The target is a RING-type domain-containing protein from the Solanaceae, with this sequence: MDFNFQLLTTVTTTATTIFIICGIKLRWFRPENRLPPPFTVDNDYNGDSFCAVCLNDVIGGENCRKLPKCGHVFHEECVDTWLQCNWTCPLCRRQVTNDLPKRQD

Our starting binder is a nanobody, numbered sequentially along its chain: QVQLQESGGGTVQPGGSLKLSCSAAPETFSRLLSMGWFRQAPGQEREFVAGILMEFGFAYYADSVKGRFTISRDNAMNAVYLQMNSVKAEDTAVYYCAAVRALEDGGSRRPPRYWGQGTQVTVSS

A model of the two together, with the target as the first chain:
Amino acid sequence: MDFNFQLLTTVTTTATTIFIICGIKLRWFRPENRLPPPFTVDNDYNGDSFCAVCLNDVIGGENCRKLPKCGHVFHEECVDTWLQCNWTCPLCRRQVTNDLPKRQD
Amino acid sequence: QVQLQESGGGTVQPGGSLKLSCSAAPETFSRLLSMGWFRQAPGQEREFVAGILMEFGFAYYADSVKGRFTISRDNAMNAVYLQMNSVKAEDTAVYYCAAVRALEDGGSRRPPRYWGQGTQVTVSS
């Protein structure tokens, strides 16, 4: 098993945690590459939004992603972490796009 | 109706520790997407403290509490805990447990629908 030493500690913790939670379902193909790009929340949009994944408010300057089928909005990092293991909306569990192959199983 | 039950509030000295807990019925607990803690001091808006993504156990913290507070999940007790260490006077507030359930109406960008009644935490000498 051949690892990059400096990357091992950080990447192994995060990637290993995701890999262990997801099993071997993670693929090189990433659903977020097939979705509309993330958007930055305008400063006029102060504190009125909410990300259901992290339970934290969305404030101006933060990056968010709107899922195309259901329209639910989340912080980019929060929903992209979810999408590594699940090709569904965290809230309504609808498939995020019809164009992506379903995850194995 | 989802019922969240909080406990563990009280008075604590600066630099001390306190542990809050929040529980829900087992059938409710299994449907939660995320669960967490908010706080509100008098005259202030409610603010996020910590949250946990139930499926993966990823924890999220407000900057003001990072390194001092730890959120955790206990599946056996159907509970979520907030361990508060190195508390400061600015941590004085009513702490609310909150939850978001999956497969409910599409209230994206809306606050959590399910809240506990709140527990007072007072940091004083």

Every structure and binding outcome here is a computer prediction, not a measurement.

Trial 1 makes the edit Y60D in CDR2, and the prediction is a large regression from the starting design, our first baseline. The binder's Tyr60 rests against the target's Val53, Cys54 and Cys78, whereas the aspartate variant cannot be placed reliably on the target. A short, charged side chain is probably a poor substitute for an aromatic ring on this largely nonpolar patch. We keep Tyr60.

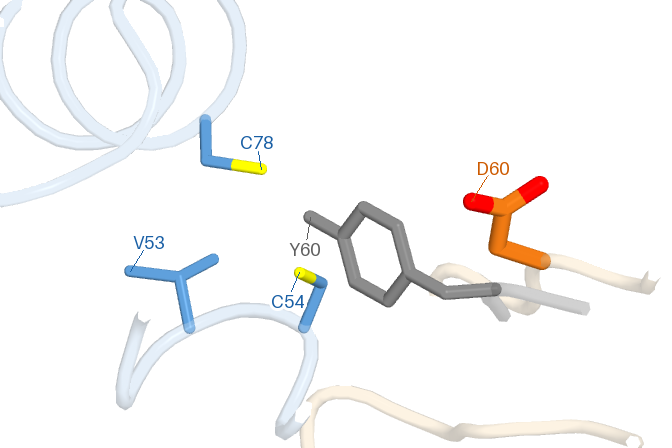
Y60D beside target Val53, Cys54 and Cys78, with the old side chain gray, the new one orange and target residues blue. Each close-up shows one of several predicted models, with close polar atoms joined by dashes; only those that persist from model to model count as bonds in the text.

If we introduce E104P and R109N in CDR3, as trial 2 does, predicted binding improves. Binder position 104 has no lasting contact either way. Arg109 hydrogen-bonds to target Ser49, while Asn109 uses its backbone to bond to target His72. Nearby, binder Pro111 meets target Leu91, and binder Arg113 reaches the target's Phe50 and Leu55 backbone, although some packing is lost elsewhere. The loop seems to settle more favorably, but we cannot credit either edit alone. Both enter the baseline.

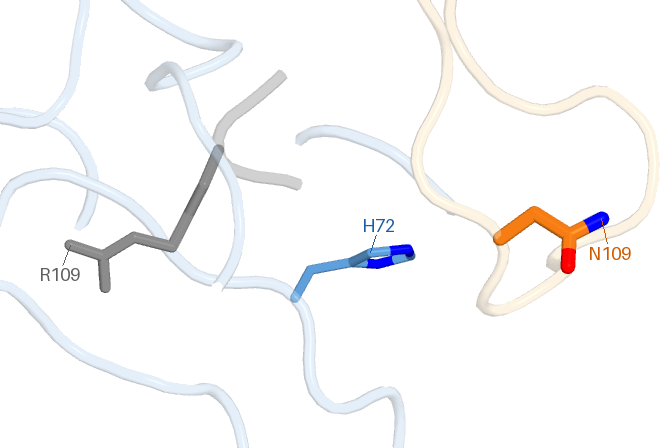
R109N near target His72, with the old binder laid onto the new pose.

Trial 3 tests G107D in CDR3, and the computed effect is inconsequential. Glycine and aspartate alike only graze the target's His72 and Cys92. Binder Ser108 gains a hydrogen bond to target Arg94, to no evident benefit, so the baseline stands.

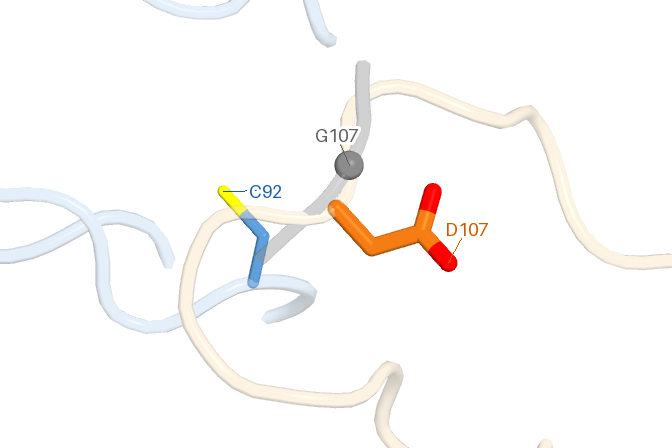
G107D beside target Cys92.

With A102I, also in CDR3, trial 4 is predicted to bind more tightly. The binder's Ala102 hardly reaches target Leu91, whereas Ile102 lies against target Arg93. Arginine has a hydrocarbon stretch beneath its charged tip, which may give the larger nonpolar side chain something to lean on. We carry Ile102 forward.

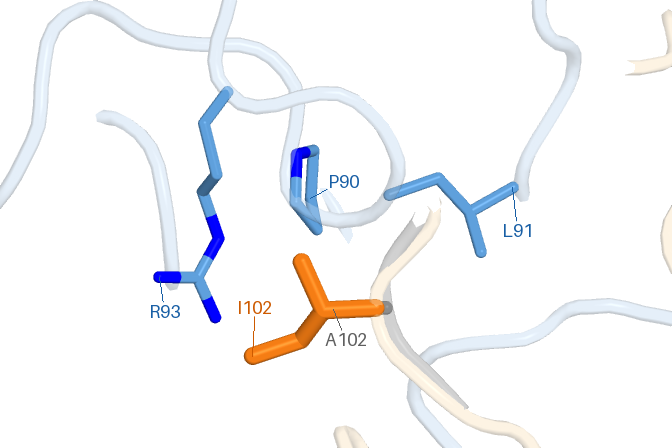
A102I with target Pro90, Leu91 and Arg93.

Trial 5 combines Y60E, L103F, R110G and R113H, for a large predicted step back from the baseline. Glu60 gives up the tyrosine's packing on target Val53 and Cys54. Replacing binder Arg110 and Arg113 removes their respective salt bridges to target Asp48 and Asp57, and the binder shifts, though its Phe103 retains the backbone hydrogen bond to target Leu91. The acid at position 60 echoes trial 1, but the other edits may share the blame. We keep none.

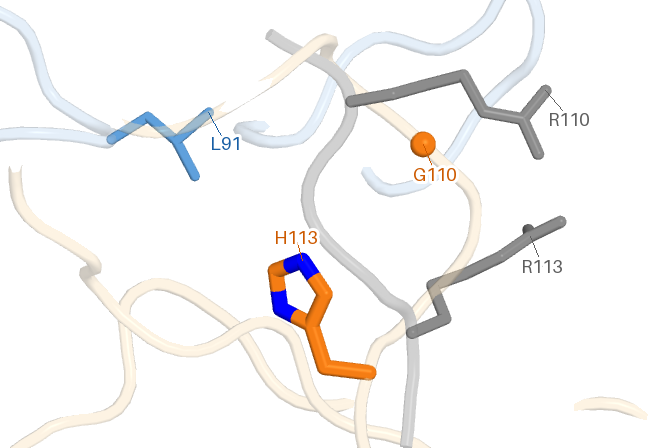
R113H and R110G with target Leu91, the old binder laid onto the new pose.

If we make F56L, F58V, D105E and P112K, in trial 6, modelled binding improves. In CDR2, Leu56 retains the phenylalanine's contacts with Trp82 and Cys85 on the target's helix and adds Thr81, which the binder's smaller Val58 now only brushes. In CDR3, Glu105 and Lys112 make little or no contact. Elsewhere, binder Glu55 gains a salt bridge to target Arg93, binder Ser34 bonds to the backbone of target Val53, and binder Val100 meets target Ala52. Trimming two rings may help CDR2 seat itself, though no edit is isolated. All four join the baseline.

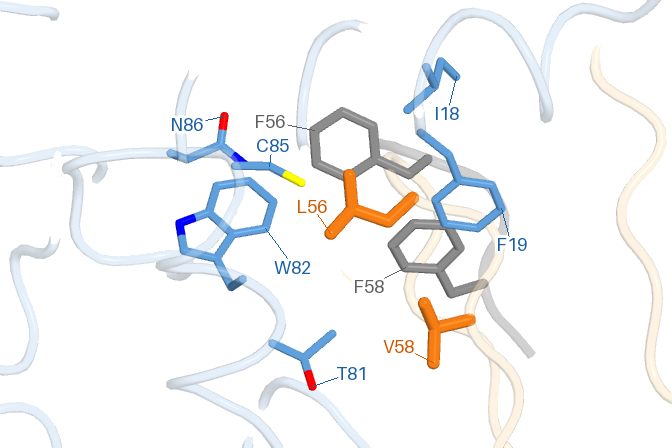
F56L and F58V with target residues including Thr81, Trp82 and Cys85.

Trial 7 tests S108N, N109G, K112R and R113L, and the predicted verdict is neutral. Binder positions 108 and 112 stay peripheral, and Gly109 preserves the backbone bond to target His72, which needs no side chain. Leu113 still touches target Phe50, but loses the arginine's bonds to the target's Asp57 and Leu55 backbone. Either those are dispensable or the other edits compensate. The baseline stays.

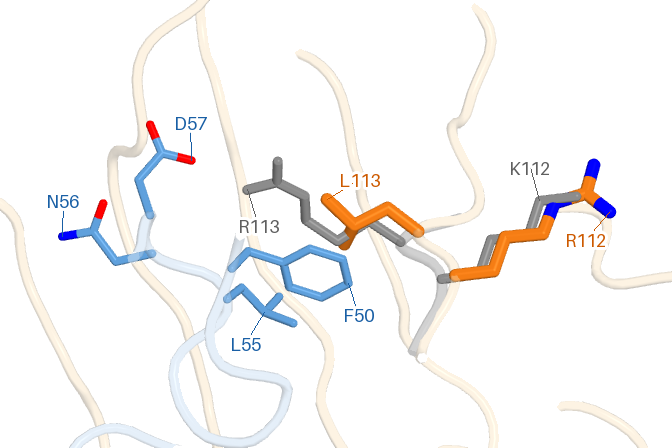
R113L and K112R with target Phe50, Leu55, Asn56 and Asp57.

With L53G and R110W, trial 8 is expected to bind more loosely. The binder's Leu53 sits against target Val53 and Trp82, and glycine has no side chain to fill that space. Binder Arg110 pairs with the target's Asp48 and hydrogen-bonds to the backbone of its Asn46 and Gly47, while tryptophan finds no stable partner. Either loss could explain the result, and we drop both edits.

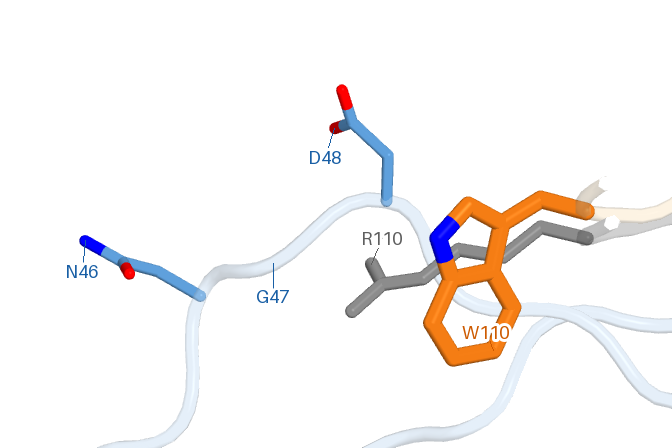
R110W with target Asn46, Gly47 and Asp48.

Trial 9 brings V58T and N109S, with essentially no predicted change from the baseline. Binder Thr58, like the similarly shaped valine, only skims target Thr81, and Ser109 makes the same backbone bond to target His72. Neither side chain appears to do much work, and we leave the baseline alone.

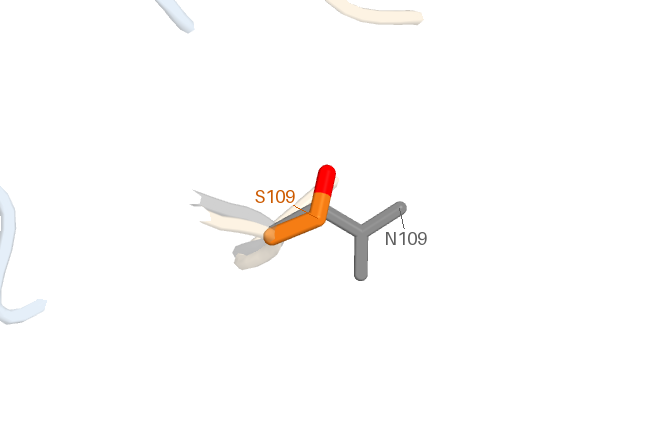
N109S on the binder, with no target residue close enough to draw.

If we introduce L33P in CDR1 along with Y60W, in trial 10, predicted binding is severely impaired. Binder Leu33 spans the target's Ala52, Pro90 and Leu91, while proline reaches only Leu91. Its neighbor Ser34 loses its hold on target Val53 and Leu55, perhaps because proline constrains the loop. Binder Trp60 keeps target Val53 and Cys54 but misses Cys78, so a bigger ring need not cover more. Neither edit is kept.

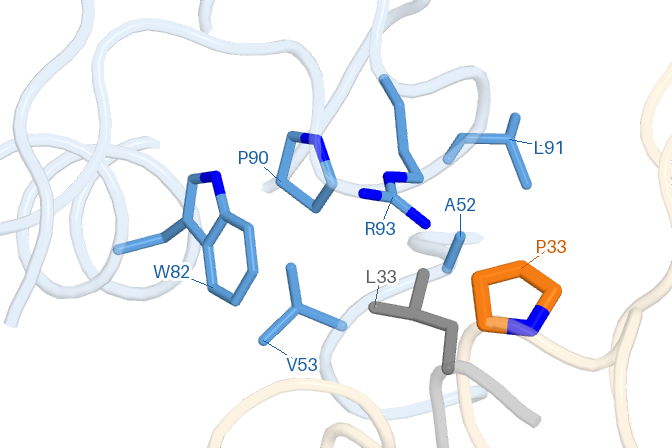
L33P among target residues including Ala52, Pro90 and Leu91.

Trial 11 tests G36Y, Y60F, V100Y and L103M, and the computed effect is strongly detrimental. In the baseline, binder Gly36 lies just within reach of target Leu55, and binder Val100 nestles against target Phe50, Ala52 and Leu55. Two new tyrosines may overcrowd that area. However, the variant has no dependable bound arrangement, so contacts cannot separate crowding from the lost hydroxyl at 60 or the methionine at 103. We discard all four.

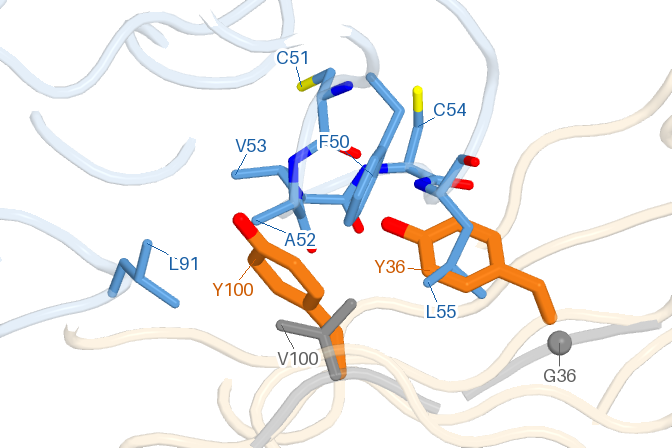
V100Y and G36Y near target Phe50, Ala52 and Leu55, with the variant laid onto the earlier design's pose.

With G51P, L53I, E55R and S108G, trial 12 is predicted to hold the target more weakly. Binder Pro51 gains packing on target Cys54, Ile53 keeps the leucine's partners, and Gly108 remains marginal. Binder Arg55 still touches target Trp82, but the salt bridge to target Arg93 is gone, and binder Tyr60 slips off target Val53 and Cys78. The charge reversal and the disturbed tyrosine are both plausible causes. The baseline stands.

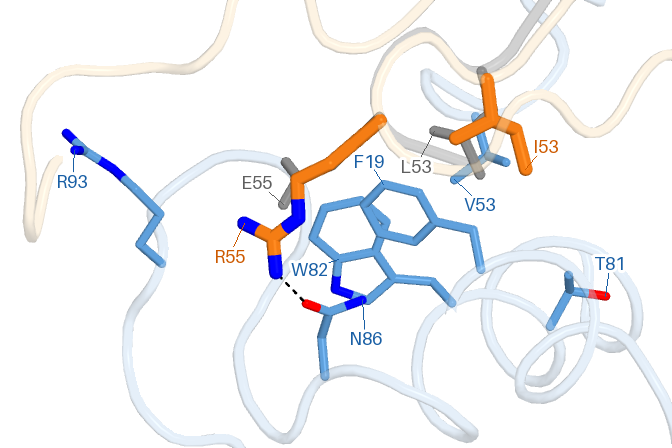
E55R and L53I with target residues including Val53, Trp82 and Arg93.

Trial 13 combines L33M, G36Y, L56N and I102Q, and the prediction falls far below the baseline. No trustworthy placement emerges, so we can reason only from the old contacts. Polar amides replace binder Leu56, on the target's helix, and binder Ile102, against target Arg93, probably weakening both patches. Methionine also changes the shape facing target Ala52, Pro90 and Leu91. G36Y is shared with trial 11, which makes it a suspect without isolating it. Nothing carries forward.

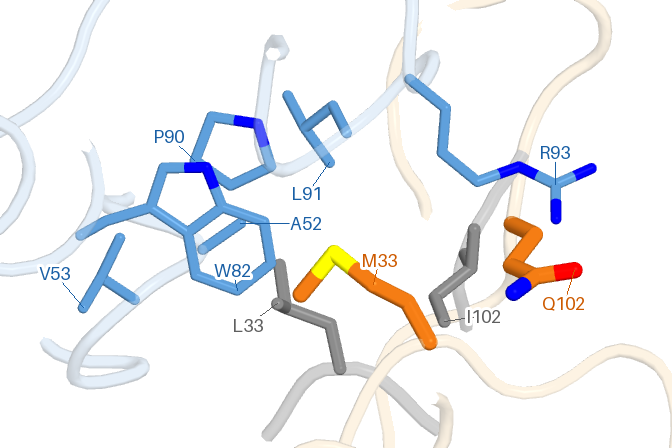
L33M and I102Q with target residues including Ala52, Pro90, Leu91 and Arg93.

If we make A99V and P111Y in CDR3, as in trial 14, modelled binding suffers badly. Binder position 99 scarcely meets target Leu55 in either form. Binder Pro111, however, tucks among the target's Asp48, Phe50, Ala52 and Leu91, and tyrosine retains only Phe50 and Leu91. The binder moves, and its Ser34, Leu56 and Ile102 all lose contacts. Compact proline likely fits where tyrosine cannot, although Val99 may contribute. We keep neither edit.

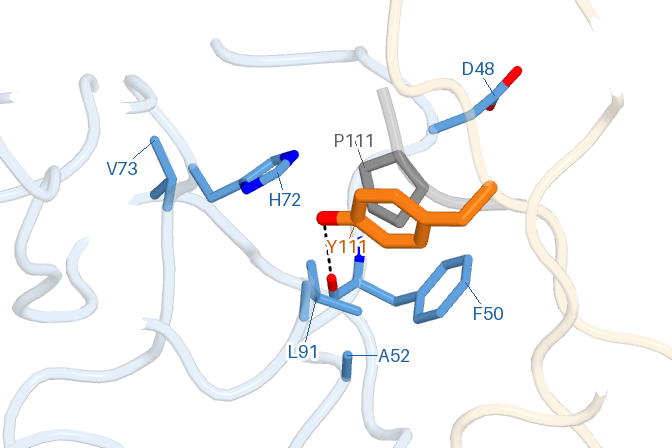
P111Y among target residues including Asp48, Phe50, Ala52 and Leu91.

Trial 15 tests L56G and I102A, and the predicted verdict is unfavorable. Binder Gly56 gives up the packing on target Thr81, Trp82 and Cys85, while Ala102 lets go of target Arg93. The latter undoes trial 4, so it probably explains at least part of the decline. Leu56 and Ile102 stay.

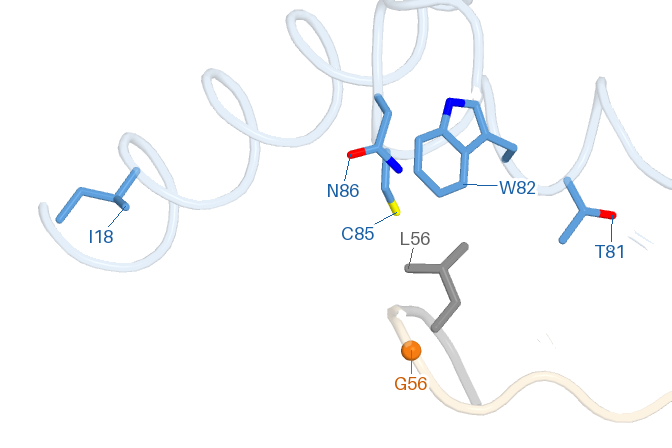
L56G with target residues including Thr81, Trp82 and Cys85.

With S108T and N109S, trial 16 is expected to bind much like the baseline. Binder Thr108 makes the same glancing contact with target His72 as serine, and Ser109 again preserves the backbone bond. A new contact between binder Leu56 and target Ile21 brings no clear advantage, so we do not adopt the edits.

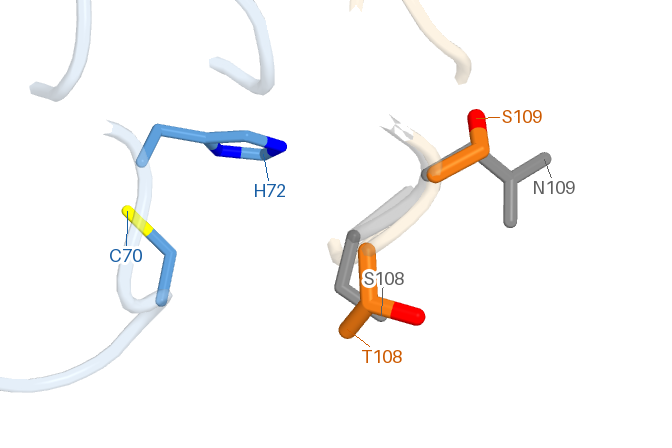
N109S and S108T near target Cys70 and His72.

Trial 17 brings L33V, L53F, L56M and S108L, for a large predicted regression. Three binder leucines change at once: Leu33 against target Ala52, Pro90 and Leu91, and Leu53 and Leu56 around target Trp82. Position 108 has little contact to lose. The replacements are all nonpolar, which suggests that shape matters too, but without a reliable bound structure we cannot locate the problem. The baseline holds.

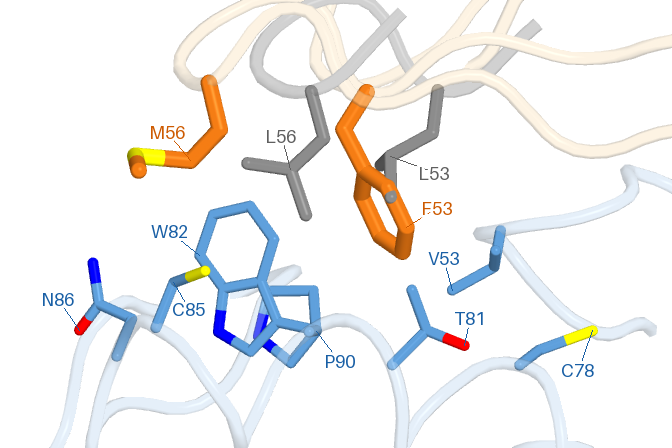
L56M and L53F with target residues including Val53, Thr81, Trp82 and Cys85.

The best design overall is therefore the one from trial 6, carrying F56L, F58V, A102I, E104P, D105E, R109N and P112K. Its interface is confidently modelled, and it is predicted to bind far better than the start.

Here is its sequence: QVQLQESGGGTVQPGGSLKLSCSAAPETFSRLLSMGWFRQAPGQEREFVAGILMELGVAYYADSVKGRFTISRDNAMNAVYLQMNSVKAEDTAVYYCAAVRILPEGGSNRPKRYWGQGTQVTVSS

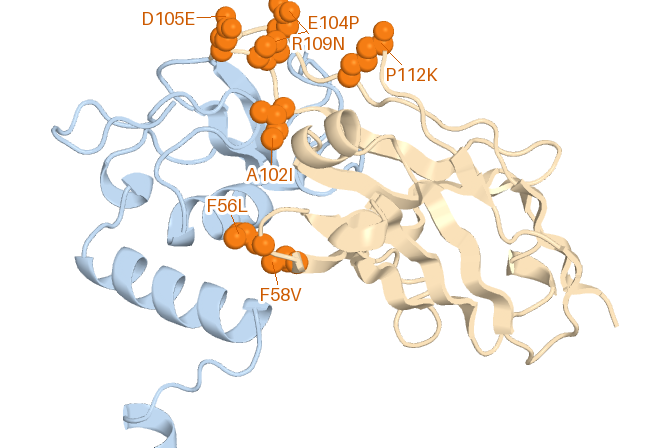
The whole final complex, with the target pale blue, the binder pale orange and side chains that differ from the start as orange spheres.

So what does this target want? The predictions favor closely fitted packing, with binder Tyr60 over target Val53, Cys54 and Cys78, and leucines at binder positions 53 and 56 around target Trp82. They favor the binder's Leu33, Val100 and Pro111 across the surface formed by target Phe50, Ala52, Leu55, Pro90 and Leu91, and binder Ile102 against target Arg93. Among these, only Tyr60 and Ile102 are supported by single edits, and the rest are inferred from combinations.

Around that core, the favored design matches charges: binder Glu55, Arg110 and Arg113 pair with target Arg93, Asp48 and Asp57 respectively, although Arg113 appears replaceable. The binder's Ser34, Leu103 and Gly106 hydrogen-bond to the target's backbone. Binder positions 107 to 109 look tolerant, with asparagine, glycine and serine at 109 all preserving the backbone bond to target His72.

The predictions argue against an acid at binder position 60 and, more tentatively, against bulky rings at 36, 100 or 111, proline at 33, a positive charge at 55, and losing Arg110. At 53, 56 and 102, they favor keeping branched nonpolar side chains and avoiding replacements too small to reach the target.